Nanobody substitutions at an acidic site on GspF

An acidic helix with greasy patches along it asks two things of a binder: to accommodate a cluster of negative charges, and to cover the nonpolar surface between them. This is the problem posed by a site on general secretion pathway protein GspF, from Gammaproteobacteria. Every verdict on binding below comes from a prediction of the interface, and the structures too are computed rather than measured.

The target sequence, possibly a single domain of the protein: MYSVQPKTAEEYVRLVEQALIEIDELRACFEFDMEDAGGQLGYLEPLEQGLKELRASMADGSYHFENRDLAFMEIANKYKSQLPFAHLLAVINHTHRNGLAVDEA

The starting nanobody: QVQLVESGGGLVQAGGSLRLSCAASGSISGIRRMGWYRQAPGKQRELVAAIFVSGMAAYADSVKGRFTISRDNAKNTVYLQMNSLKPGDTAVYYCNLLQLPEGERQRYWGQGTQVTVSS

Predicted starting complex, target first:
């Protein structure tokens, strides 16, 4: 379930890792398509790179929340109708803009 | 330990229709994608259609507008409605399932069902 905003840094990192897995699986969906040749899915490369950069910044401690869209969201929005995990990317970006969720009793 | 059982293949004349079914059973743990691939003699296996947990469907360009993938979540079953069939659609059609329990990829294939479209 990707609709729940992460409450901890560890949960947030797992969402980013899950998005990278979803990219791999979308590519694998087409791995037997002789006509694909990467033209249909070429947009995944810069999306994947952006997510890898985000993951790396989280791992090396340079990451910070910021009230502006992550750079890869331009690509994600442009290709939203082709992305079965667009909601996951929206949760990642919302968390970037707003910080981690807090429990309310 | 997921089993995929395909049905609905057969011989049909060009312009006709067939409906394939694929029922999944066993250790189901949150299906992420089910889909149909096909392989014609002397050709590589290719994607036909896939349906994702979000409800989004993807189609190969060669079948867009003619084939429709759908699913019945209560039965863990996907269907491929194939209309306006052409001789070039002749192939063995395979069901594929992806699930990601705990983030670990589990992929399963059916045994295949033959579709033959005569002119």
């Amino acid at each position: 379930m990707y609709s729940v905003q992460p409450k901890t840094a560890e949960e947030y990192v797992r969402l980013v890792e899950q998005a990278l897995i979803e990219i791999d699986e979308l590519r694998a969906c087409f791995e037997f398509d002789m006509e694909d040749a990467g033209g249909q899915l070429g947009y995944l490369e810069p999306l994947e790179q952006g997510l890898k950069e985000l993951r790396a910044s989280m791992a090396d401690g340079s990451y910070h929340f910021e009230n502006r869209d992550l750079a890869f969201m331009e690509i994600a929005n442009k290709y939203k109708s082709q992305l079965p995990f667009a909601h996951l990317l929206a949760v990642i970006n919302h968390t970037h803009r707003n910080g981690l969720a807090v429990d309310e009793a | 330990q997921v089993q995929l059982v395909e049905s609905g293949g057969g011989l049909v004349q060009a312009g006709g229709s067939l409906r394939l079914s694929c029922a999944a059973s066993g250790s189901i743990s949150g299906i992420r994608r089910m889909g149909w691939y096909r392989q014609a003699p002397g050709k590589q296996r290719e994607l036909v259609a896939a349906i994702f947990v979000s409800g989004m469907a993807a189609y190969a360009d060669s079948v867009k507008g003619r084939f429709t993938i759908s699913r019945d979540n209560a039965k863990n079953t996907v269907y491929l409605q194939m209309n306006s069939l052409k001789p070039g659609d002749t192939a063995v059609y395979y069901c594929n399932l992806l699930q990601l329990p705990e983030g670990e990829r589990q992929r399963y294939w059916g045994q295949g069902t033959q579709v033959t479209v005569s002119s």

Numbering runs sequentially along each chain, with no antibody scheme. In the starting model, binder R32, R33, R105 and R107 pair with the target's acids, while binder Y37, L47 and W109 cover the patch formed by target C29, F30 and F32. All substitutions are in the binder. Each mutant is built on and compared with the current lead, initially the starting nanobody.

L98→R, in CDR3, ranks worse. The leucine rests against target E25. Arginine could in principle pair with that acid, but the mutant has no reliably predicted pose to show such a bond.

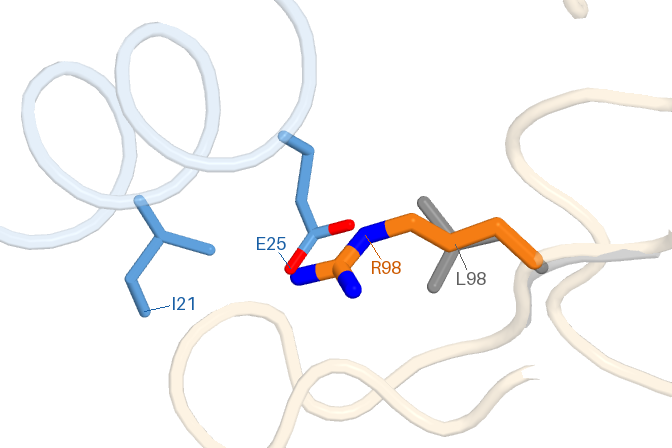
L98→R overlaid on the earlier pose, with the old side chain gray, the new one orange, and target I21 and E25 blue. The close-ups each come from a single predicted structure, whose polar contacts are dashed; the text goes by what most predictions agree on, which may be fewer bonds.

With L100→R, computed binding goes down. This CDR3 leucine lies against target I21, and the mutant cannot be placed with confidence. A charged group is probably a poor partner for that hydrocarbon side chain.

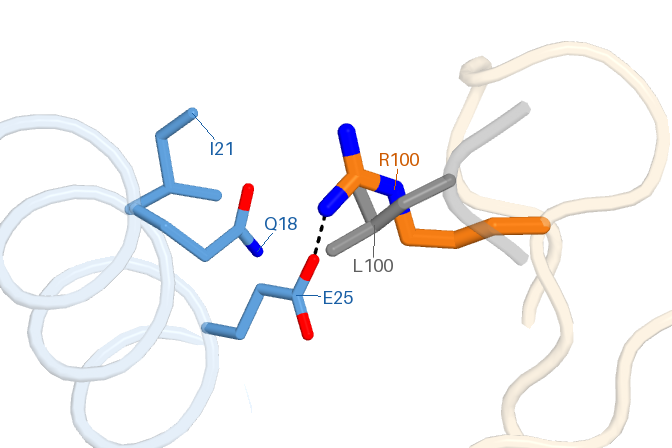
L100→R with target Q18, I21 and E25.

A57→T, in CDR2, ranks worse than the current lead. The alanine has no consistent contact with the target and the mutant's pose is uncertain, so the contacts offer no explanation.

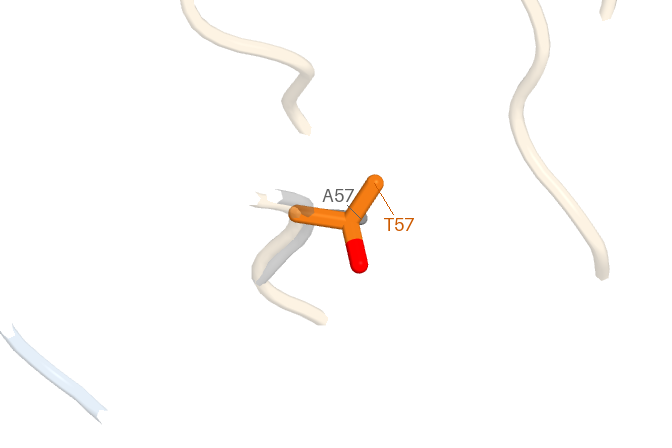
A57→T overlaid on the earlier pose, with no target residue near enough to draw.

Computed binding falls with A58→G. The CDR2 alanine only grazes target F30, and no dependable pose emerges for the mutant. Glycine may cost that small contact or loosen the backbone.

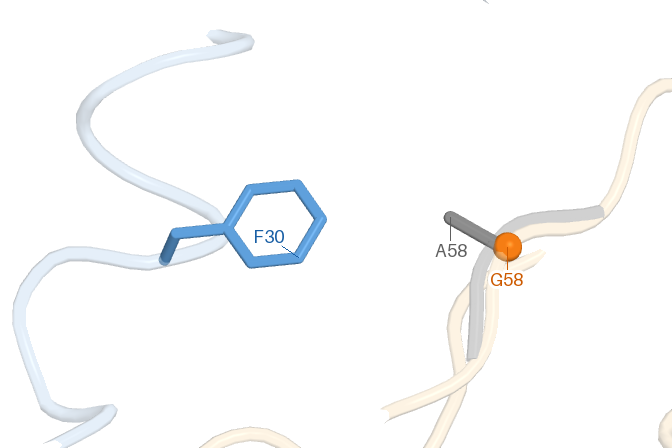
A58→G overlaid on the earlier pose, beside target F30.

R33→P, in CDR1, ranks worse. The arginine forms a salt bridge with target E25, hydrogen-bonds to its backbone and leans on target C29. Proline cannot donate a hydrogen bond and also constrains the binder's backbone, but without a trustworthy pose it is unclear which matters.

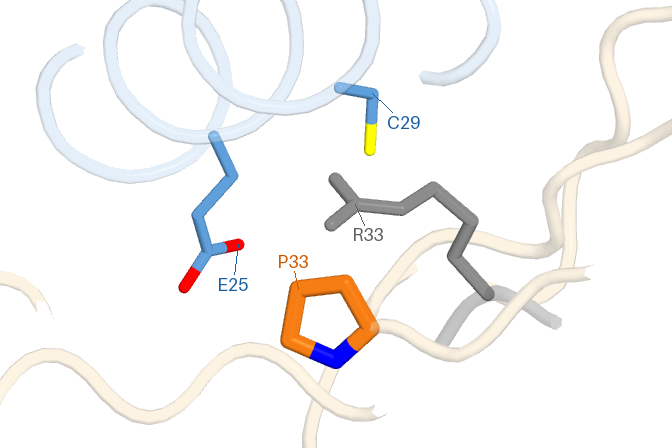
R33→P with target E25 and C29.

The L100→Q mutant ranks worse, and its placement is unresolved. Glutamine is neutral, so charge alone cannot account for both losses at this position. The likelier common cause is that target I21 prefers the nonpolar leucine as a neighbor.

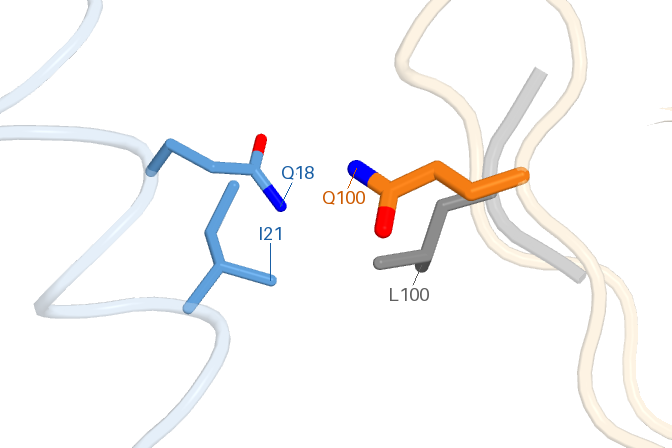
L100→Q overlaid on the earlier pose, near target Q18 and I21.

L98→H lowers computed binding. A polar ring replaces the leucine that sits against target E25, and the model settles on no clear pose. Taken with the arginine result, this suggests that aliphatic packing suits the position better than a potential polar partner for the acid.

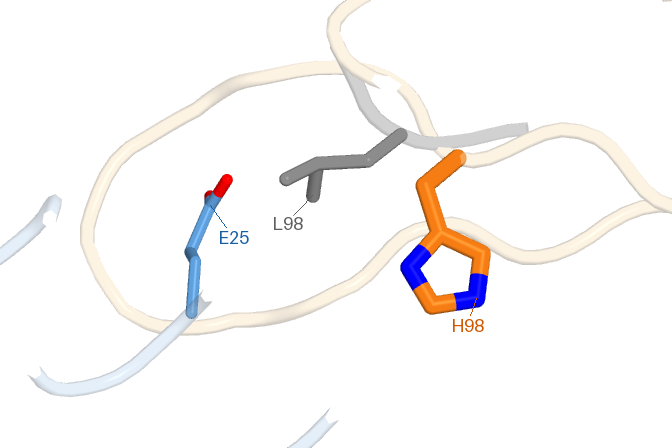
L98→H beside target E25.

For R33→I, the ranking is worse. Isoleucine cannot reproduce the arginine's polar bonds to target E25, and its branch close to the backbone may fit awkwardly. The mutant's pose is too uncertain to tell, and the starting nanobody remains the current lead.

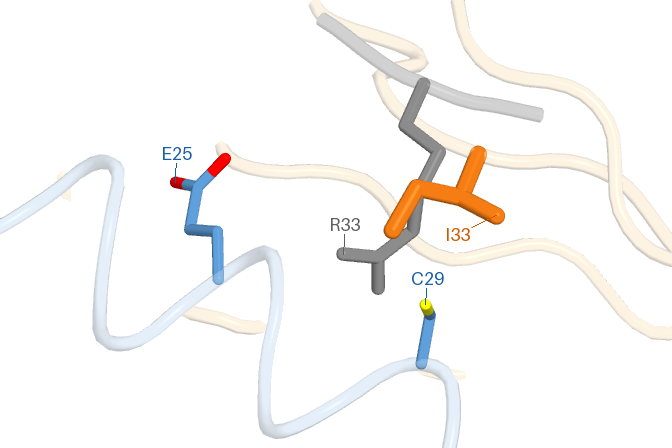
R33→I with target E25 and C29.

R33→L/M56→G ranks far better and becomes the current lead. Binder L33 rests against target E25 without the arginine's salt bridge or hydrogen bond. In CDR2, the methionine's packing on target Q82, L83 and P84 gives way to a glycine that just brushes P84.

The nanobody also shifts on the target. Binder R32 now lies along target E25 and forms a salt bridge with it, and binder F52 reaches target E22. In exchange, binder R32 loses its hydrogen bond to target Y2, binder L100 leaves target I21, and binder R105 parts from target D24. Trimming two long side chains may allow a better seating, with R32 taking over the charge pairing. Neither substitution is tested alone, so the credit belongs to the pair.

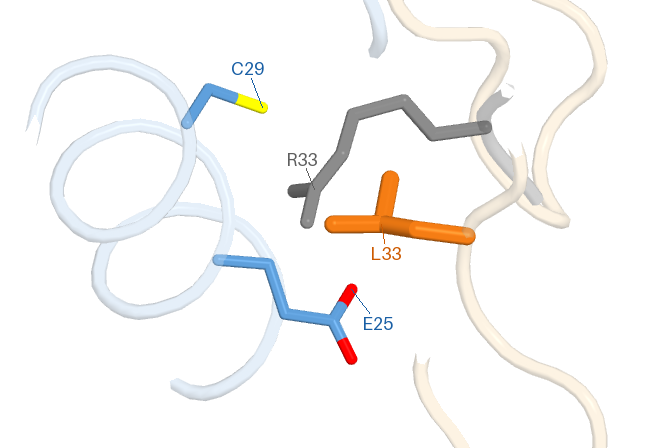
R33→L with target E25 and C29.

Computed binding goes up with Q99→K, which joins the previous pair in the current lead. Neither glutamine nor lysine at this CDR3 position keeps a steady contact with the target, but binder R105 regains its salt bridge to target D24. The benefit is presumably indirect, through the shape of the loop or added positive charge near an acidic surface.

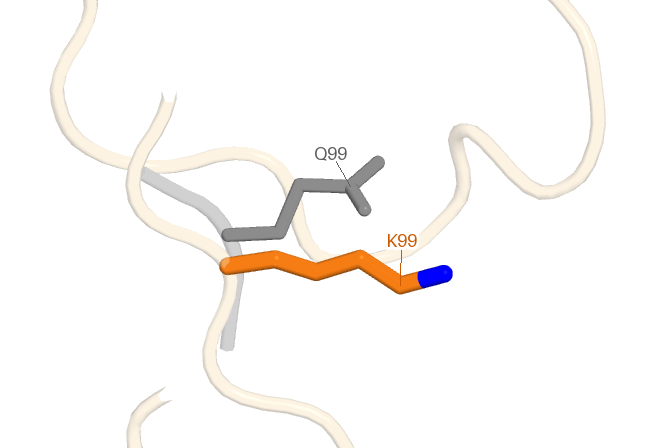
Q99→K, with no target residue near enough to draw.

I28→L/L98→R ranks far worse. In the current lead, I28 of CDR1 has no lasting target contact and L98 only skims target E25. The mutant lacks a reliable pose, so the two effects cannot be separated, although the arginine has already been unfavorable in the starting nanobody.

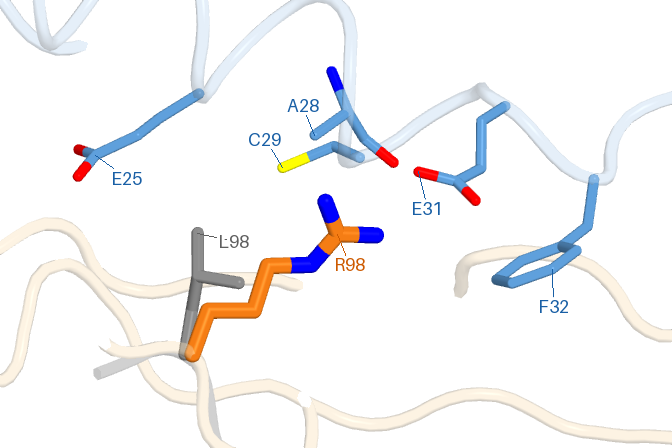
L98→R overlaid on the earlier pose, with target E25, A28, C29, E31 and F32.

With A57→T/L98→R, computed binding drops sharply. The threonine grazes target P84 just as the alanine does. Binder R98 gains a salt bridge to target E25, a hydrogen bond to its backbone, and packing against target A28 and C29, while binder R45 meets target F32. However, binder F52 and S54 both lose their hold on target E22. The new contacts appear not to repay what CDR2 gives up.

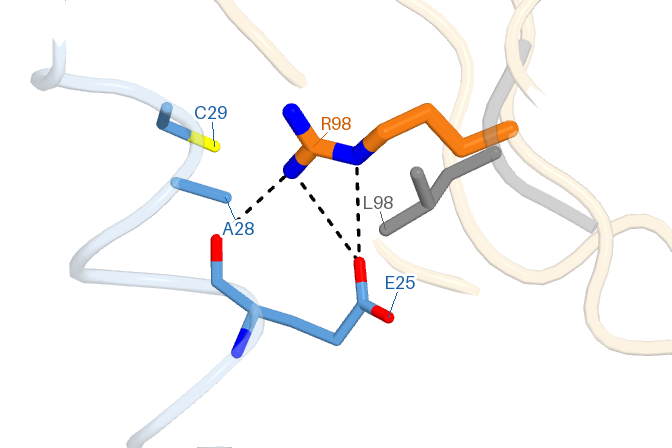
L98→R with target E25, A28 and C29.

F52→V/G56→D ranks far worse. The CDR2 phenylalanine spans target E22, E25, L26, C29 and P84, a surface that valine is probably too small to cover. Aspartate, replacing the glycine beside target P84, also brings negative charge toward an acidic site. Either could explain the loss, and the mutant's own contacts are unresolved.

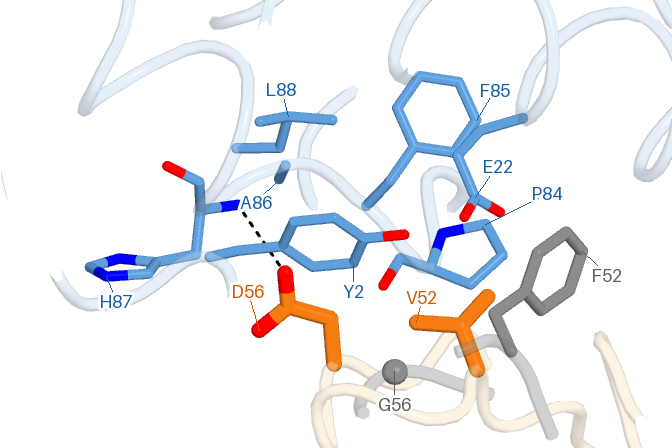
F52→V/G56→D with target Y2, E22 and the stretch from P84 to L88.

Computed binding goes far down for R105→H/R107→M. In the current lead, R105 pairs with target D24, while R107 pairs with target E31, hydrogen-bonds to the backbone of target A28 and rests on target F32. No firm pose is predicted for the mutant. Removing both CDR3 charges plausibly undoes those pairings, though the share of each is unknown.

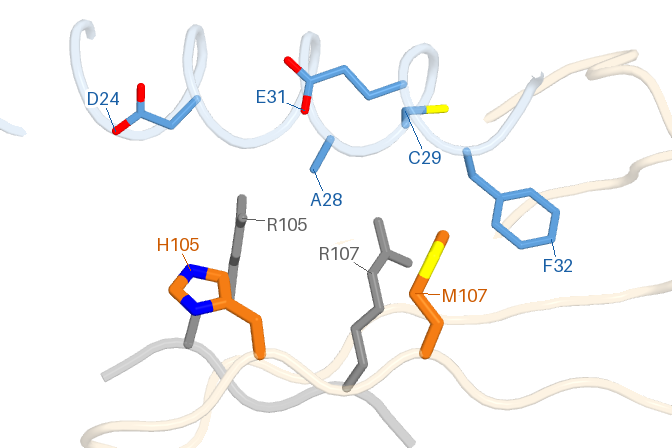
R105→H/R107→M with target D24, A28, C29, E31 and F32.

V53→W, in CDR2, ranks worse. Tryptophan keeps the valine's contact with target Y2 and extends to target Q18. The contacts do not explain the decline, but touching more of the target is evidently not enough.

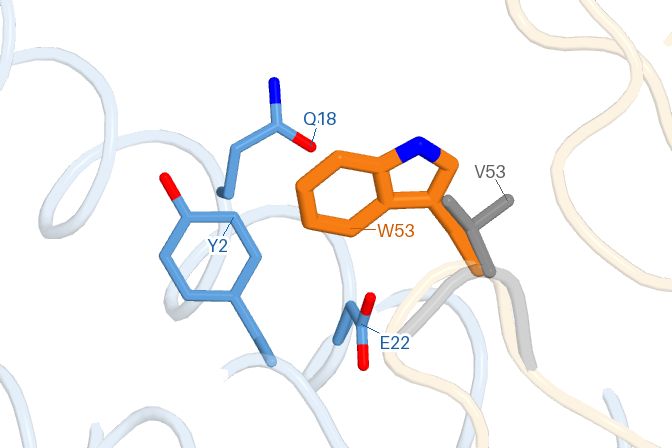
V53→W with target Y2, Q18 and E22.

L33→K/L100→N brings a large fall in computed binding. In the current lead, L33 lightly touches target E25 and C29, and L100 is back against target I21. Both leucines become polar, and the mutant cannot be placed reliably. The result agrees with the earlier losses at position 100, but the lysine may contribute as well.

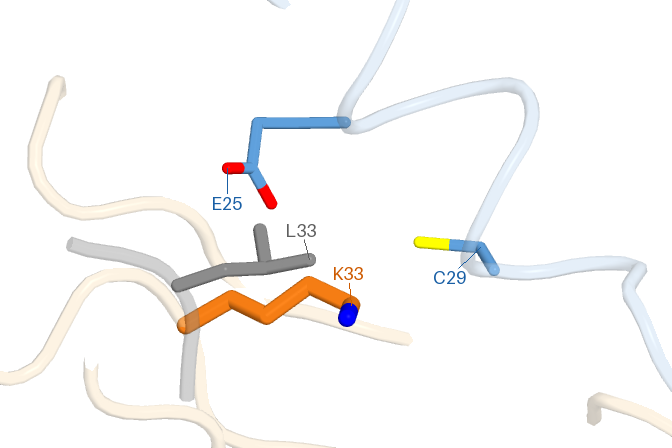
L33→K with target E25 and C29.

The R32→P/R105→Y mutant ranks far worse. Binder R32 hydrogen-bonds to target Q18 and bridges target E22 and E25, whereas proline makes no steady contact. Tyrosine trades the salt bridge with target D24 for a hydrogen bond to target E31. The pose moves, and binder L47 loses its backbone hydrogen bond to target D33. Lost charge pairing along the helix is a likely cause, though neither substitution is isolated.

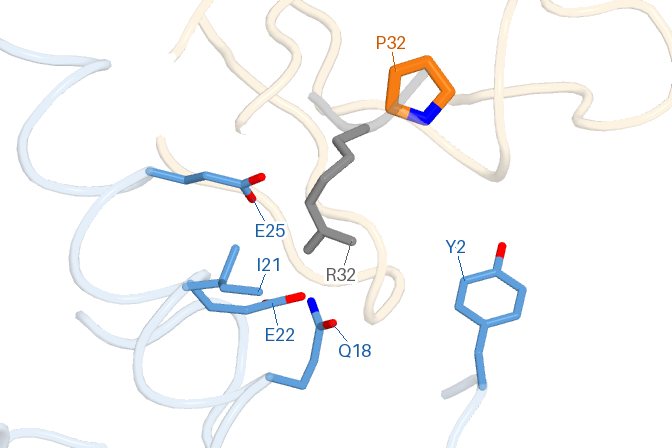
R32→P with target Y2, Q18, I21, E22 and E25.

A50→L/F52→L sends computed binding steeply down. Binder A50 just reaches target C29, so a leucine could crowd that spot, while leucine at position 52 lacks the broad face of the ring. No convincing pose is available to check either idea. Both mutants that remove F52 fare badly, but each carries a second substitution.

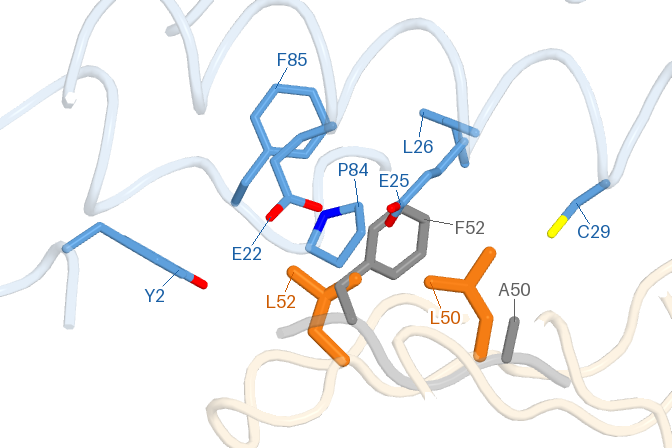
A50→L/F52→L with target Y2, E22, E25, L26, C29, P84 and F85.

L98→R, now alone on the current lead, ranks far worse. Where the leucine hardly meets target E25, arginine forms a salt bridge with it and also contacts target A28, and binder R45 gains target F32. Yet binder F52 loses its packing on target E22, binder S54 loses its backbone hydrogen bond to that residue, and binder L47 loses its backbone hydrogen bond to target D33. This substitution is thus sufficient for a large loss without changes at positions 28 or 57, probably because accommodating the arginine disturbs contacts elsewhere.

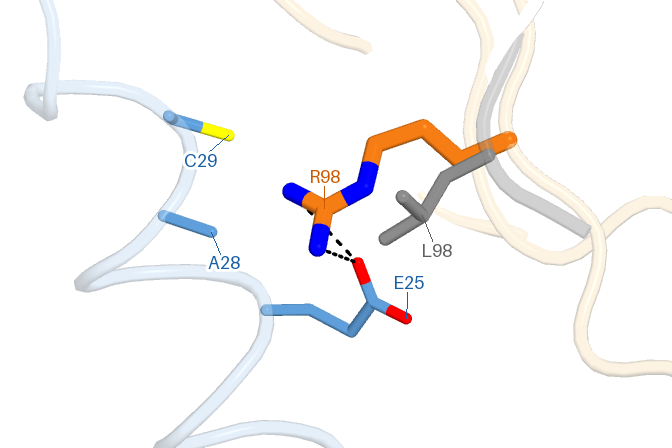
L98→R with target E25, A28 and C29.

The best design overall carries R33→L/M56→G/Q99→K. It ranks far better than the starting nanobody, and its interface is predicted with moderate confidence.

Its sequence: QVQLVESGGGLVQAGGSLRLSCAASGSISGIRLMGWYRQAPGKQRELVAAIFVSGGAAYADSVKGRFTISRDNAKNTVYLQMNSLKPGDTAVYYCNLLKLPEGERQRYWGQGTQVTVSS

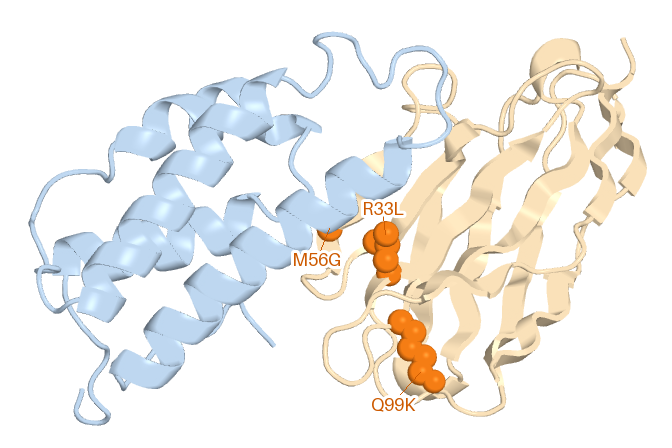
The whole final complex, with the target pale blue, the binder pale orange, and the side chains that differ from the start as orange spheres.

The predictions favor a binder that meets this target's acids from particular positions. Arginine at binder position 32 serves target E22 and E25, arginine at 105 serves D24, and arginine at 107 serves E31. Lysine at 99 helps without a steady contact of its own.

They also favor keeping the nonpolar cover: an aromatic ring at binder position 52 between the target helix and P84, and leucine at 100 against target I21. Valine is preferred to tryptophan at 53, and leucine at 33 is favored together with glycine at 56. In the model, binder S54 hydrogen-bonds to target E22, and framework residues Y37, L47 and W109 cover the patch of target C29, F30 and F32, although no mutant tests these binder positions.

The predictions disfavor polar replacements for the leucines at 98 and 100, threonine at 57, glycine at 58, proline or isoleucine in place of the original R33, and the paired substitutions that remove F52 or the arginines at 32, 105 and 107. A new salt bridge has to be weighed against the whole interface, since at position 98 it comes with lost contacts at target E22 and much lower computed binding.